Biochemist: The target is bacterial thioredoxin: MAIQFTDENVNDYIASSRPTLIDCWATWCGPCVRMSPIIDEVAAEFGDKANIGKYNVDEESDLSQQFRIMSIPTILFFKDGKLVDRLAGSQSKATLVDKLNSML

The starting nanobody is: QVQLVESGGGMVQPGGSLRLSCAASGFTISNLVMSWVRRAPGKGPEWVSTISPDGDDTNYADSVKGRFTISRDNAKNTLYLQMNSLKPEDTALYYCAAGTEDNYFLHWGQGTQVTVSS

Modelled complex:
Amino acid sequence: MAIQFTDENVNDYIASSRPTLIDCWATWCGPCVRMSPIIDEVAAEFGDKANIGKYNVDEESDLSQQFRIMSIPTILFFKDGKLVDRLAGSQSKATLVDKLNSML
Amino acid sequence: QVQLVESGGGMVQPGGSLRLSCAASGFTISNLVMSWVRRAPGKGPEWVSTISPDGDDTNYADSVKGRFTISRDNAKNTLYLQMNSLKPEDTALYYCAAGTEDNYFLHWGQGTQVTVSS
Repeated sequence: MAIQFTDENVNDYIASSRPTLIDCWATWCGPCVRMSPIIDEVAAEFGDKANIGKYNVDEESDLSQQFRIMSIPTILFFKDGKLVDRLAGSQSKATLVDKLNSML
Repeated sequence: QVQLVESGGGMVQPGGSLRLSCAASGFTISNLVMSWVRRAPGKGPEWVSTISPDGDDTNYADSVKGRFTISRDNAKNTLYLQMNSLKPEDTALYYCAAGTEDNYFLHWGQGTQVTVSS
């Protein structure tokens, strides 16, 4: 359900008319790993209403450089090709859902 | 002024050893998660190692396991990286980073250069 964002595909999702939530993470990052089930739950809840997924900063580099991702986890929110919000650190499901609902 | 300052880098032959230090000023590292991250020429950042606030839990990238040892001295507010059996592919700018259990890499140092070549 959660999308695997890569440098090859992420810009297409960002440019779409749906809200896009990007969880910037790495496998060795404890708080990132603990948040993964929450991202999966949000992806299941929103279905086709939003593009929800994870971007591995160890395997990819373009998004991290462009948006200056300096700490992880970092959650980026896009609508209509524009960054509309970003959150640093672990987040609750409620926070993510509230942000996405405001963008629908 | 909040700073992390790395030192101990230099030039060394393959098979050699170096010990990196990272001194924190303007804040106390004793309750923080500390990490080493490196950036080789033409490559993106590569995580090297992370150590828990009390020093009891350490993690290493596969590329450095068995050769590098992360440690900390909270009384001296300092992080260390002992690098043994160095290889040319370890050549990089090595950064010290401090974060919390909820948000890694809140503070970064300026880096210390390690060059491994004959």

Structural biologist: All structures and shifts in binding here are computed predictions, with no measurement to confirm them.

Biochemist: Numbering sequentially along each chain, what does E101->V + F105->S do in the nanobody's CDR3 loop?

Structural biologist: It is predicted to diminish binding. The loop loses a negative charge and an aromatic ring. Neither the starting nanobody nor this mutant has a reliable placement on the target, so contacts cannot explain the difference.

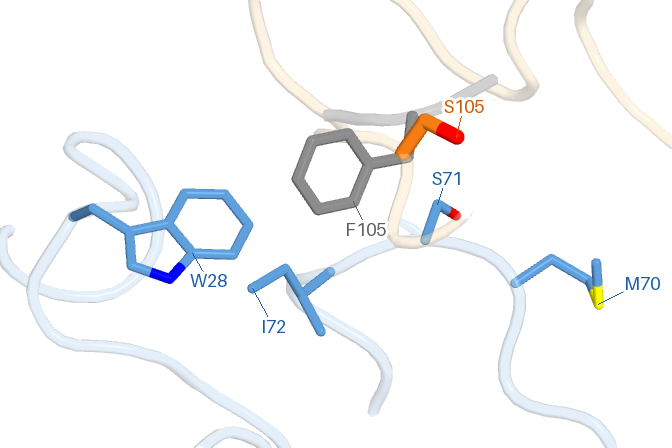
F105->S beside target W28, M70, S71 and I72, with the old side chain gray, the new one orange and target residues blue. Dashes in these pictures mark polar contacts in a single prediction; some don't hold up in repeat predictions, and the text doesn't count them.

Biochemist: What about D102->T + Y104->F?

Structural biologist: That mutant is less likely to bind than the start, by the model. Threonine removes a charge, and phenylalanine keeps the ring of Y104 without its hydroxyl. How it sits on the target is uncertain.

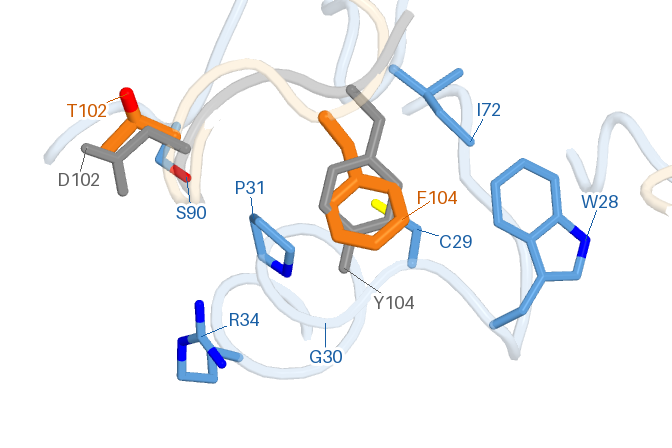
D102->T + Y104->F with target W28, P31, R34, I72 and S90.

Biochemist: And replacing both acidic residues, with E101->V + D102->L?

Structural biologist: Predicted binding diminishes. Hydrophobic side chains generally pay off when they have a surface to bury against, and no dependable fit emerges to show one here.

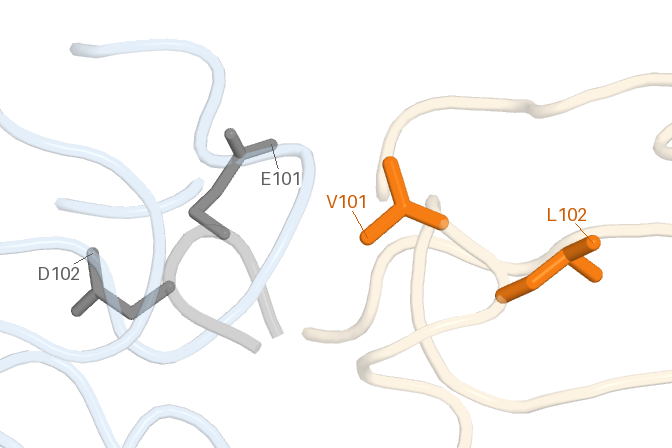
E101->V + D102->L, with the old binder laid onto the new pose and no target residue near enough to draw.

Biochemist: How does E101->W + N103->L fare?

Structural biologist: By the model, it is less likely to bind. Two polar loop residues become bulkier and greasier, but the binding geometry stays unresolved, and I cannot separate their effects.

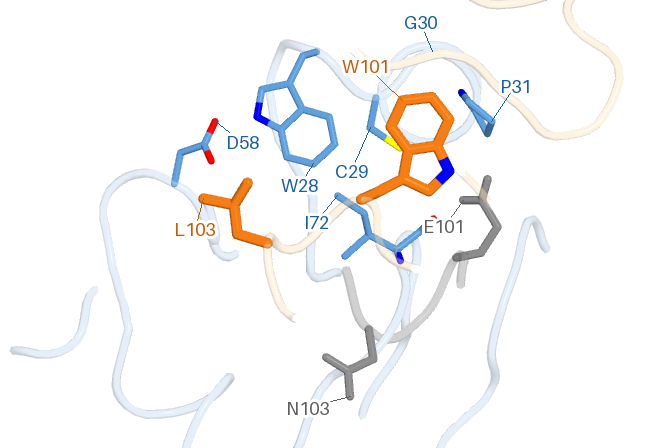
E101->W + N103->L near target W28, P31, D58 and I72, with the old binder laid onto the new pose.

Biochemist: What happens with D102->G + Y104->Q?

Structural biologist: The pair is expected to diminish binding. Glycine may loosen the loop, and glutamine gives up an aromatic surface, though that is inference from chemistry alone.

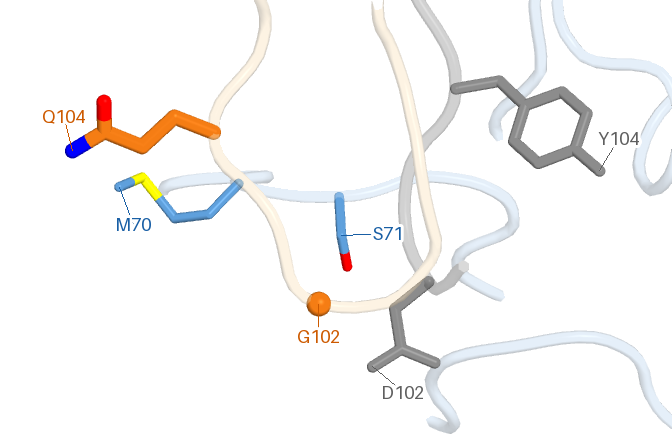
D102->G + Y104->Q near target M70 and S71, with the old binder superimposed on the new pose.

Biochemist: And E101->A + L106->V?

Structural biologist: The model makes this mutant less likely to bind. Both CDR3 side chains get shorter, which could cost reach, but there are no trustworthy contacts to check that against.

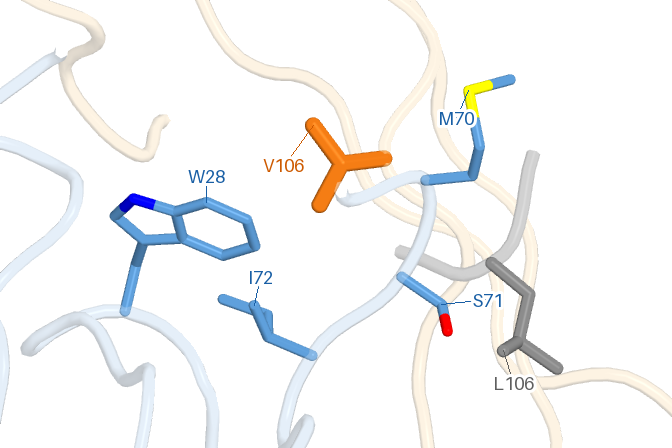
L106->V near target W28, M70, S71 and I72, with the old binder laid onto the new pose.

Biochemist: What does E101->I + F105->M do?

Structural biologist: It diminishes predicted binding. A branched hydrocarbon replaces the acid and a flexible thioether replaces the flat ring, without settling the nanobody into a clear position.

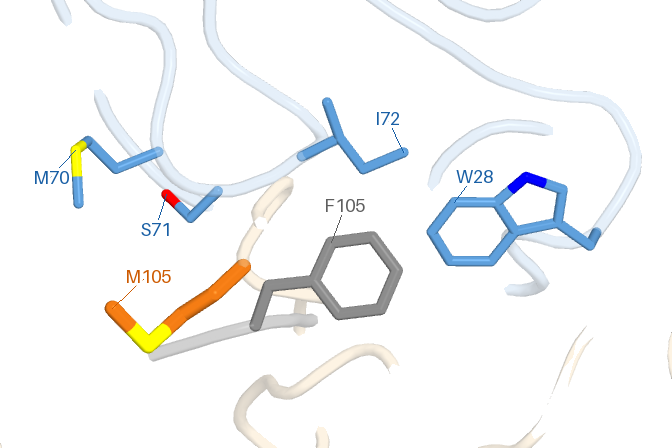
F105->M beside target W28, M70, S71 and I72.

Biochemist: Suppose those positions take E101->R + F105->Y?

Structural biologist: Binding is again less likely, by the model. This reverses the charge at 101 and adds a hydroxyl to the ring at 105. Either could be responsible.

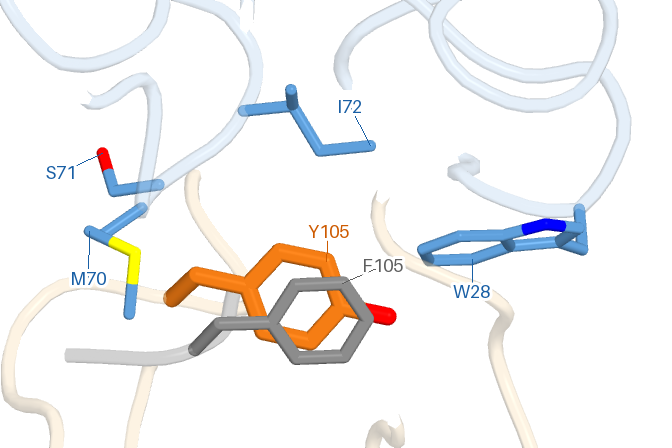
F105->Y beside target W28, M70, S71 and I72.

Biochemist: How about E101->R + D102->Y?

Structural biologist: This too is predicted to diminish binding, with no credible docking arrangement. Every mutant replacing E101 has lost ground, but each carries a second change, so the glutamate is not shown to be essential.

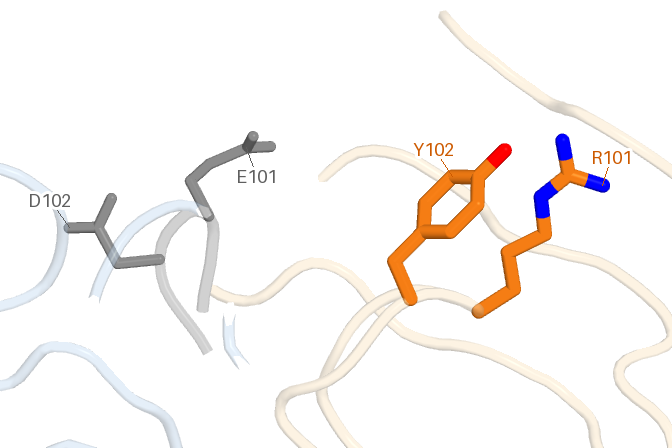
E101->R + D102->Y, with the old binder superimposed on the new pose and no target residue close enough to show.

Biochemist: What comes of D102->H + Y104->L?

Structural biologist: A mutant that is less likely to bind, by the model. Histidine replaces the acid, and leucine keeps 104 hydrophobic without a ring. The structure is too uncertain to supply a reason.

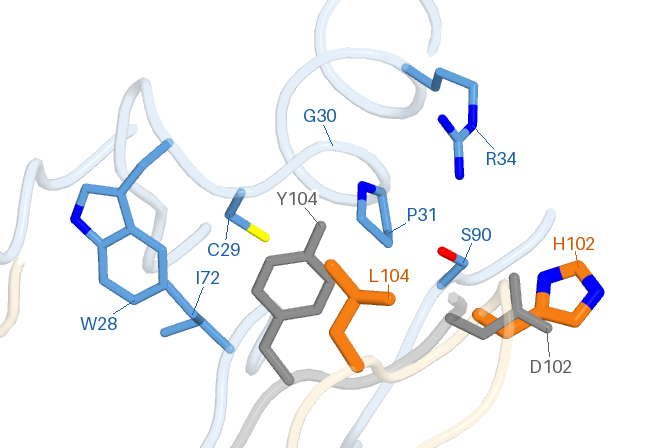
D102->H + Y104->L with target W28, P31, R34, I72 and S90.

Biochemist: And S30->T + Y104->W, which brings in the nanobody's CDR1?

Structural biologist: The prediction is diminished binding. CDR1 gains a methyl group and CDR3 a larger ring system, but where either would meet the target remains unclear.

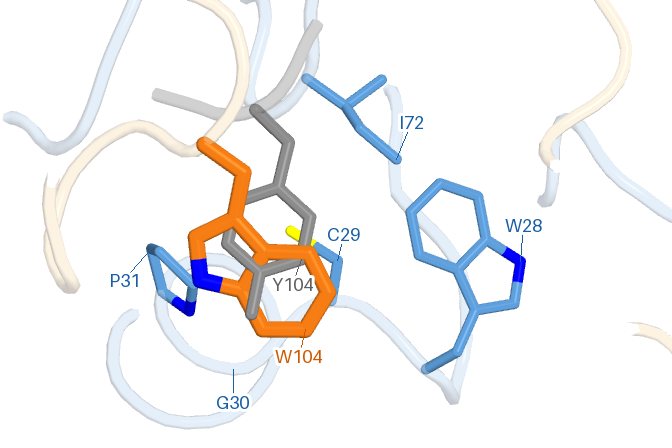
Y104->W beside target W28, C29, G30, P31 and I72.

Biochemist: What about D102->Y + Y104->V?

Structural biologist: It is less likely to bind, by the model, so the start remains the working design. In effect the tyrosine moves two places along the loop, leaving a small branched residue behind, and no convincing interface results.

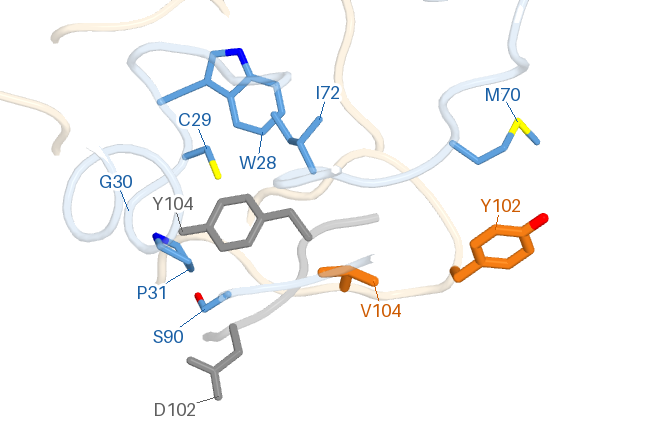
D102->Y + Y104->V with target W28, P31, M70, I72 and S90.

Biochemist: How does Y104->A + L106->M fare?

Structural biologist: It is predicted to boost binding and becomes the working design. Where the start had no reliable placement, this mutant has a defined one. Binder A104 rests against target W28 and C29, and its backbone hydrogen-bonds to the backbone of target I72. Binder M106 nestles among target V57, I69, M70, S71 and I72, with a main-chain hydrogen bond to M70.

Flexible methionine plausibly adapts to this largely hydrophobic patch, while the backbone bonds align the loop. Because the changes come together, neither gets sole credit.

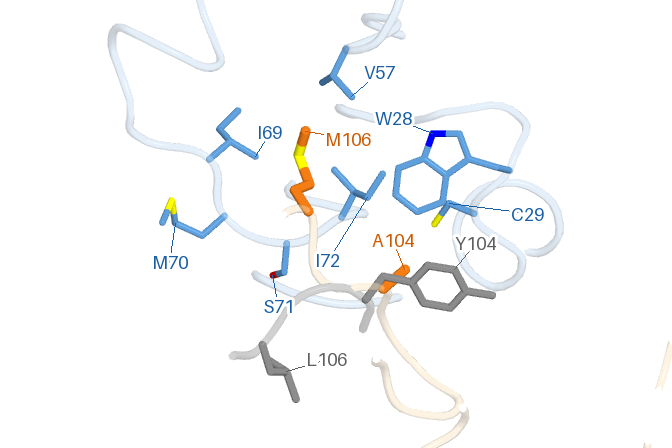
Y104->A + L106->M with target W28, C29, V57, I69, M70, S71 and I72.

Biochemist: From there, what does N103->V + A104->Y do?

Structural biologist: It gives a large predicted boost to binding, and both changes join M106 in the working design. Binder N103 only grazed target P31, S71, I72, P73 and G89, whereas V103 sits against G89. The restored Y104 keeps alanine's contacts with target W28, C29 and I72, adds packing against P31, and hydrogen-bonds to the backbone of G30.

Elsewhere, binder F105 gains contact with target W28 and I72, and framework W108 gains a hydrogen bond to the backbone of target M70. Binder P45 leaves target W28 and D58, and binder D102 loses a hydrogen bond to target S90. My inference is that compact valine suits the close approach to a glycine while tyrosine covers more surface. The start also had Y104, so its value probably depends on its neighbors.

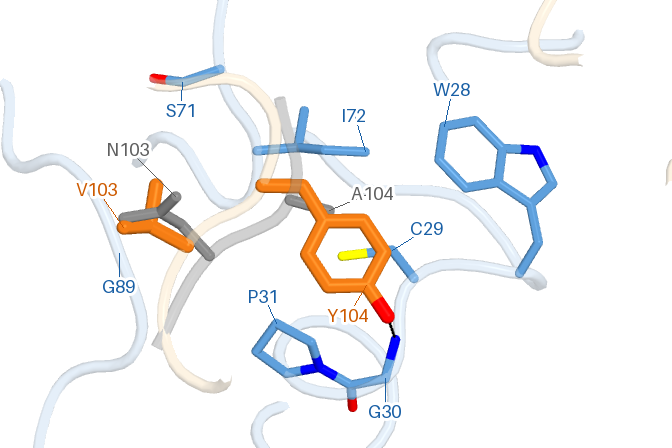
N103->V + A104->Y with target W28, C29, G30, P31, I72 and G89.

Biochemist: What happens with V103->W + Y104->M?

Structural biologist: The mutant is far less likely to bind than the working design, by the model. It can no longer be placed reliably, where V103 had met target G89 and Y104 had spanned target W28 to P31. Tryptophan may be too bulky for valine's spot, and methionine has neither tyrosine's ring nor its hydroxyl.

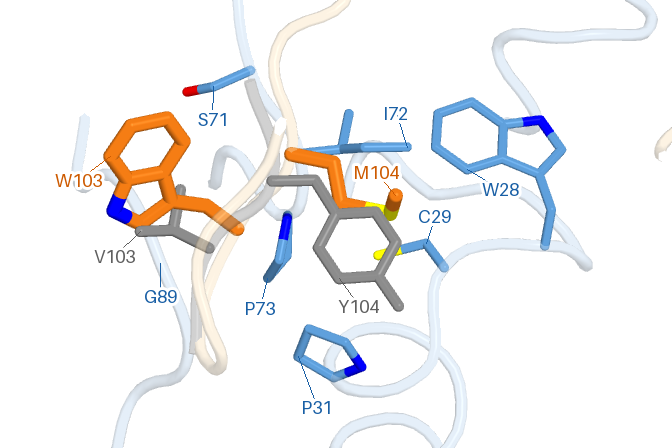
V103->W + Y104->M with target W28, P31, I72, P73 and G89.

Biochemist: And V103->K + Y104->W?

Structural biologist: Predicted binding diminishes sharply, although the interface stays defined. Binder K103 merely brushes the target around G89, where valine packed. W104 retains the contacts with target W28, C29 and P31 and the backbone bond to I72, but lacks the hydrogen bond to G30.

Binder F105 also loses its packing against target W28 and I72, and binder W108 its bond to target M70. In exchange, framework R39 forms a salt bridge with target D58, and framework P45 returns to target W28 and D58. This suggests that those framework contacts cannot make up for a poorer CDR3 fit.

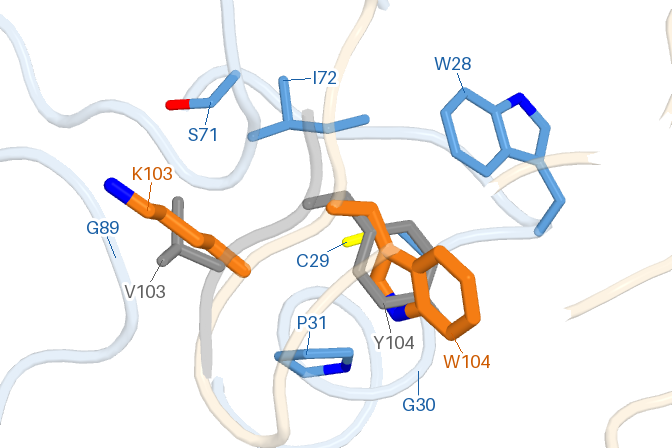
V103->K + Y104->W with target W28, C29, G30, P31, I72 and G89.

Biochemist: What about V103->F + F105->M?

Structural biologist: That is predicted to diminish binding greatly, so the working design stands. V103 had packed against target G89, and F105 against target W28, S71 and I72, but the mutant has no dependable placement even with Y104 intact. Crowding at 103, loss of the ring at 105, or both could explain it.

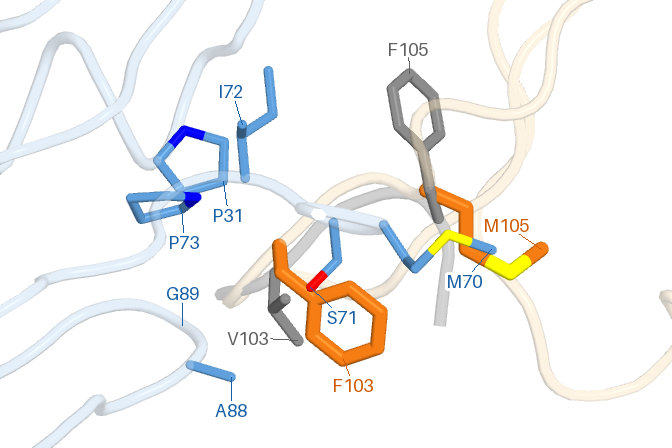
V103->F + F105->M with target P31, M70, S71, I72, P73 and G89.

Biochemist: Which design comes out best overall?

Structural biologist: The one carrying N103->V + L106->M relative to the start, with tyrosine back at 104. By the model, it is far more likely to bind than the starting nanobody, though confidence in its interface is only moderate.

Its sequence is: QVQLVESGGGMVQPGGSLRLSCAASGFTISNLVMSWVRRAPGKGPEWVSTISPDGDDTNYADSVKGRFTISRDNAKNTLYLQMNSLKPEDTALYYCAAGTEDVYFMHWGQGTQVTVSS

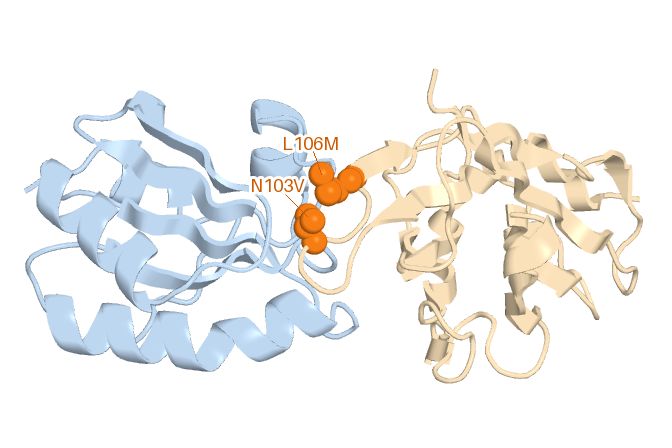
The whole final complex, with the target pale blue, the binder pale orange and the changed side chains V103 and M106 as orange spheres.

Biochemist: So what does this target want from a binder?

Structural biologist: The predictions favor a CDR3 that lies against the target's loops, combining hydrophobic packing with hydrogen bonds to the target's backbone. At its center they favor a compact, nonpolar valine at 103 against target G89, and a tyrosine at 104 that covers target W28, C29 and P31 while bonding to G30 and I72. At 105 they favor a phenylalanine ring against target W28, S71 and I72. Methionine at 106 belongs to the favored combination, although its own contribution is never isolated and it is not among the main final contacts.

Around that core, the backbone of binder E101 bonds to target R34, and that of binder D102 to the backbone of target S90. Framework tryptophans complete the interface, W47 against target W28 and W108 against target M70.

The predictions disfavor pairs that put a bulky aromatic or a lysine at 103 while also replacing Y104 or F105, and they give no support for replacing E101 or D102. Since every mutant carries two changes, these preferences apply most safely to the combination: a small hydrophobic residue followed by tyrosine, phenylalanine and methionine, on a backbone positioned to pair with the target's.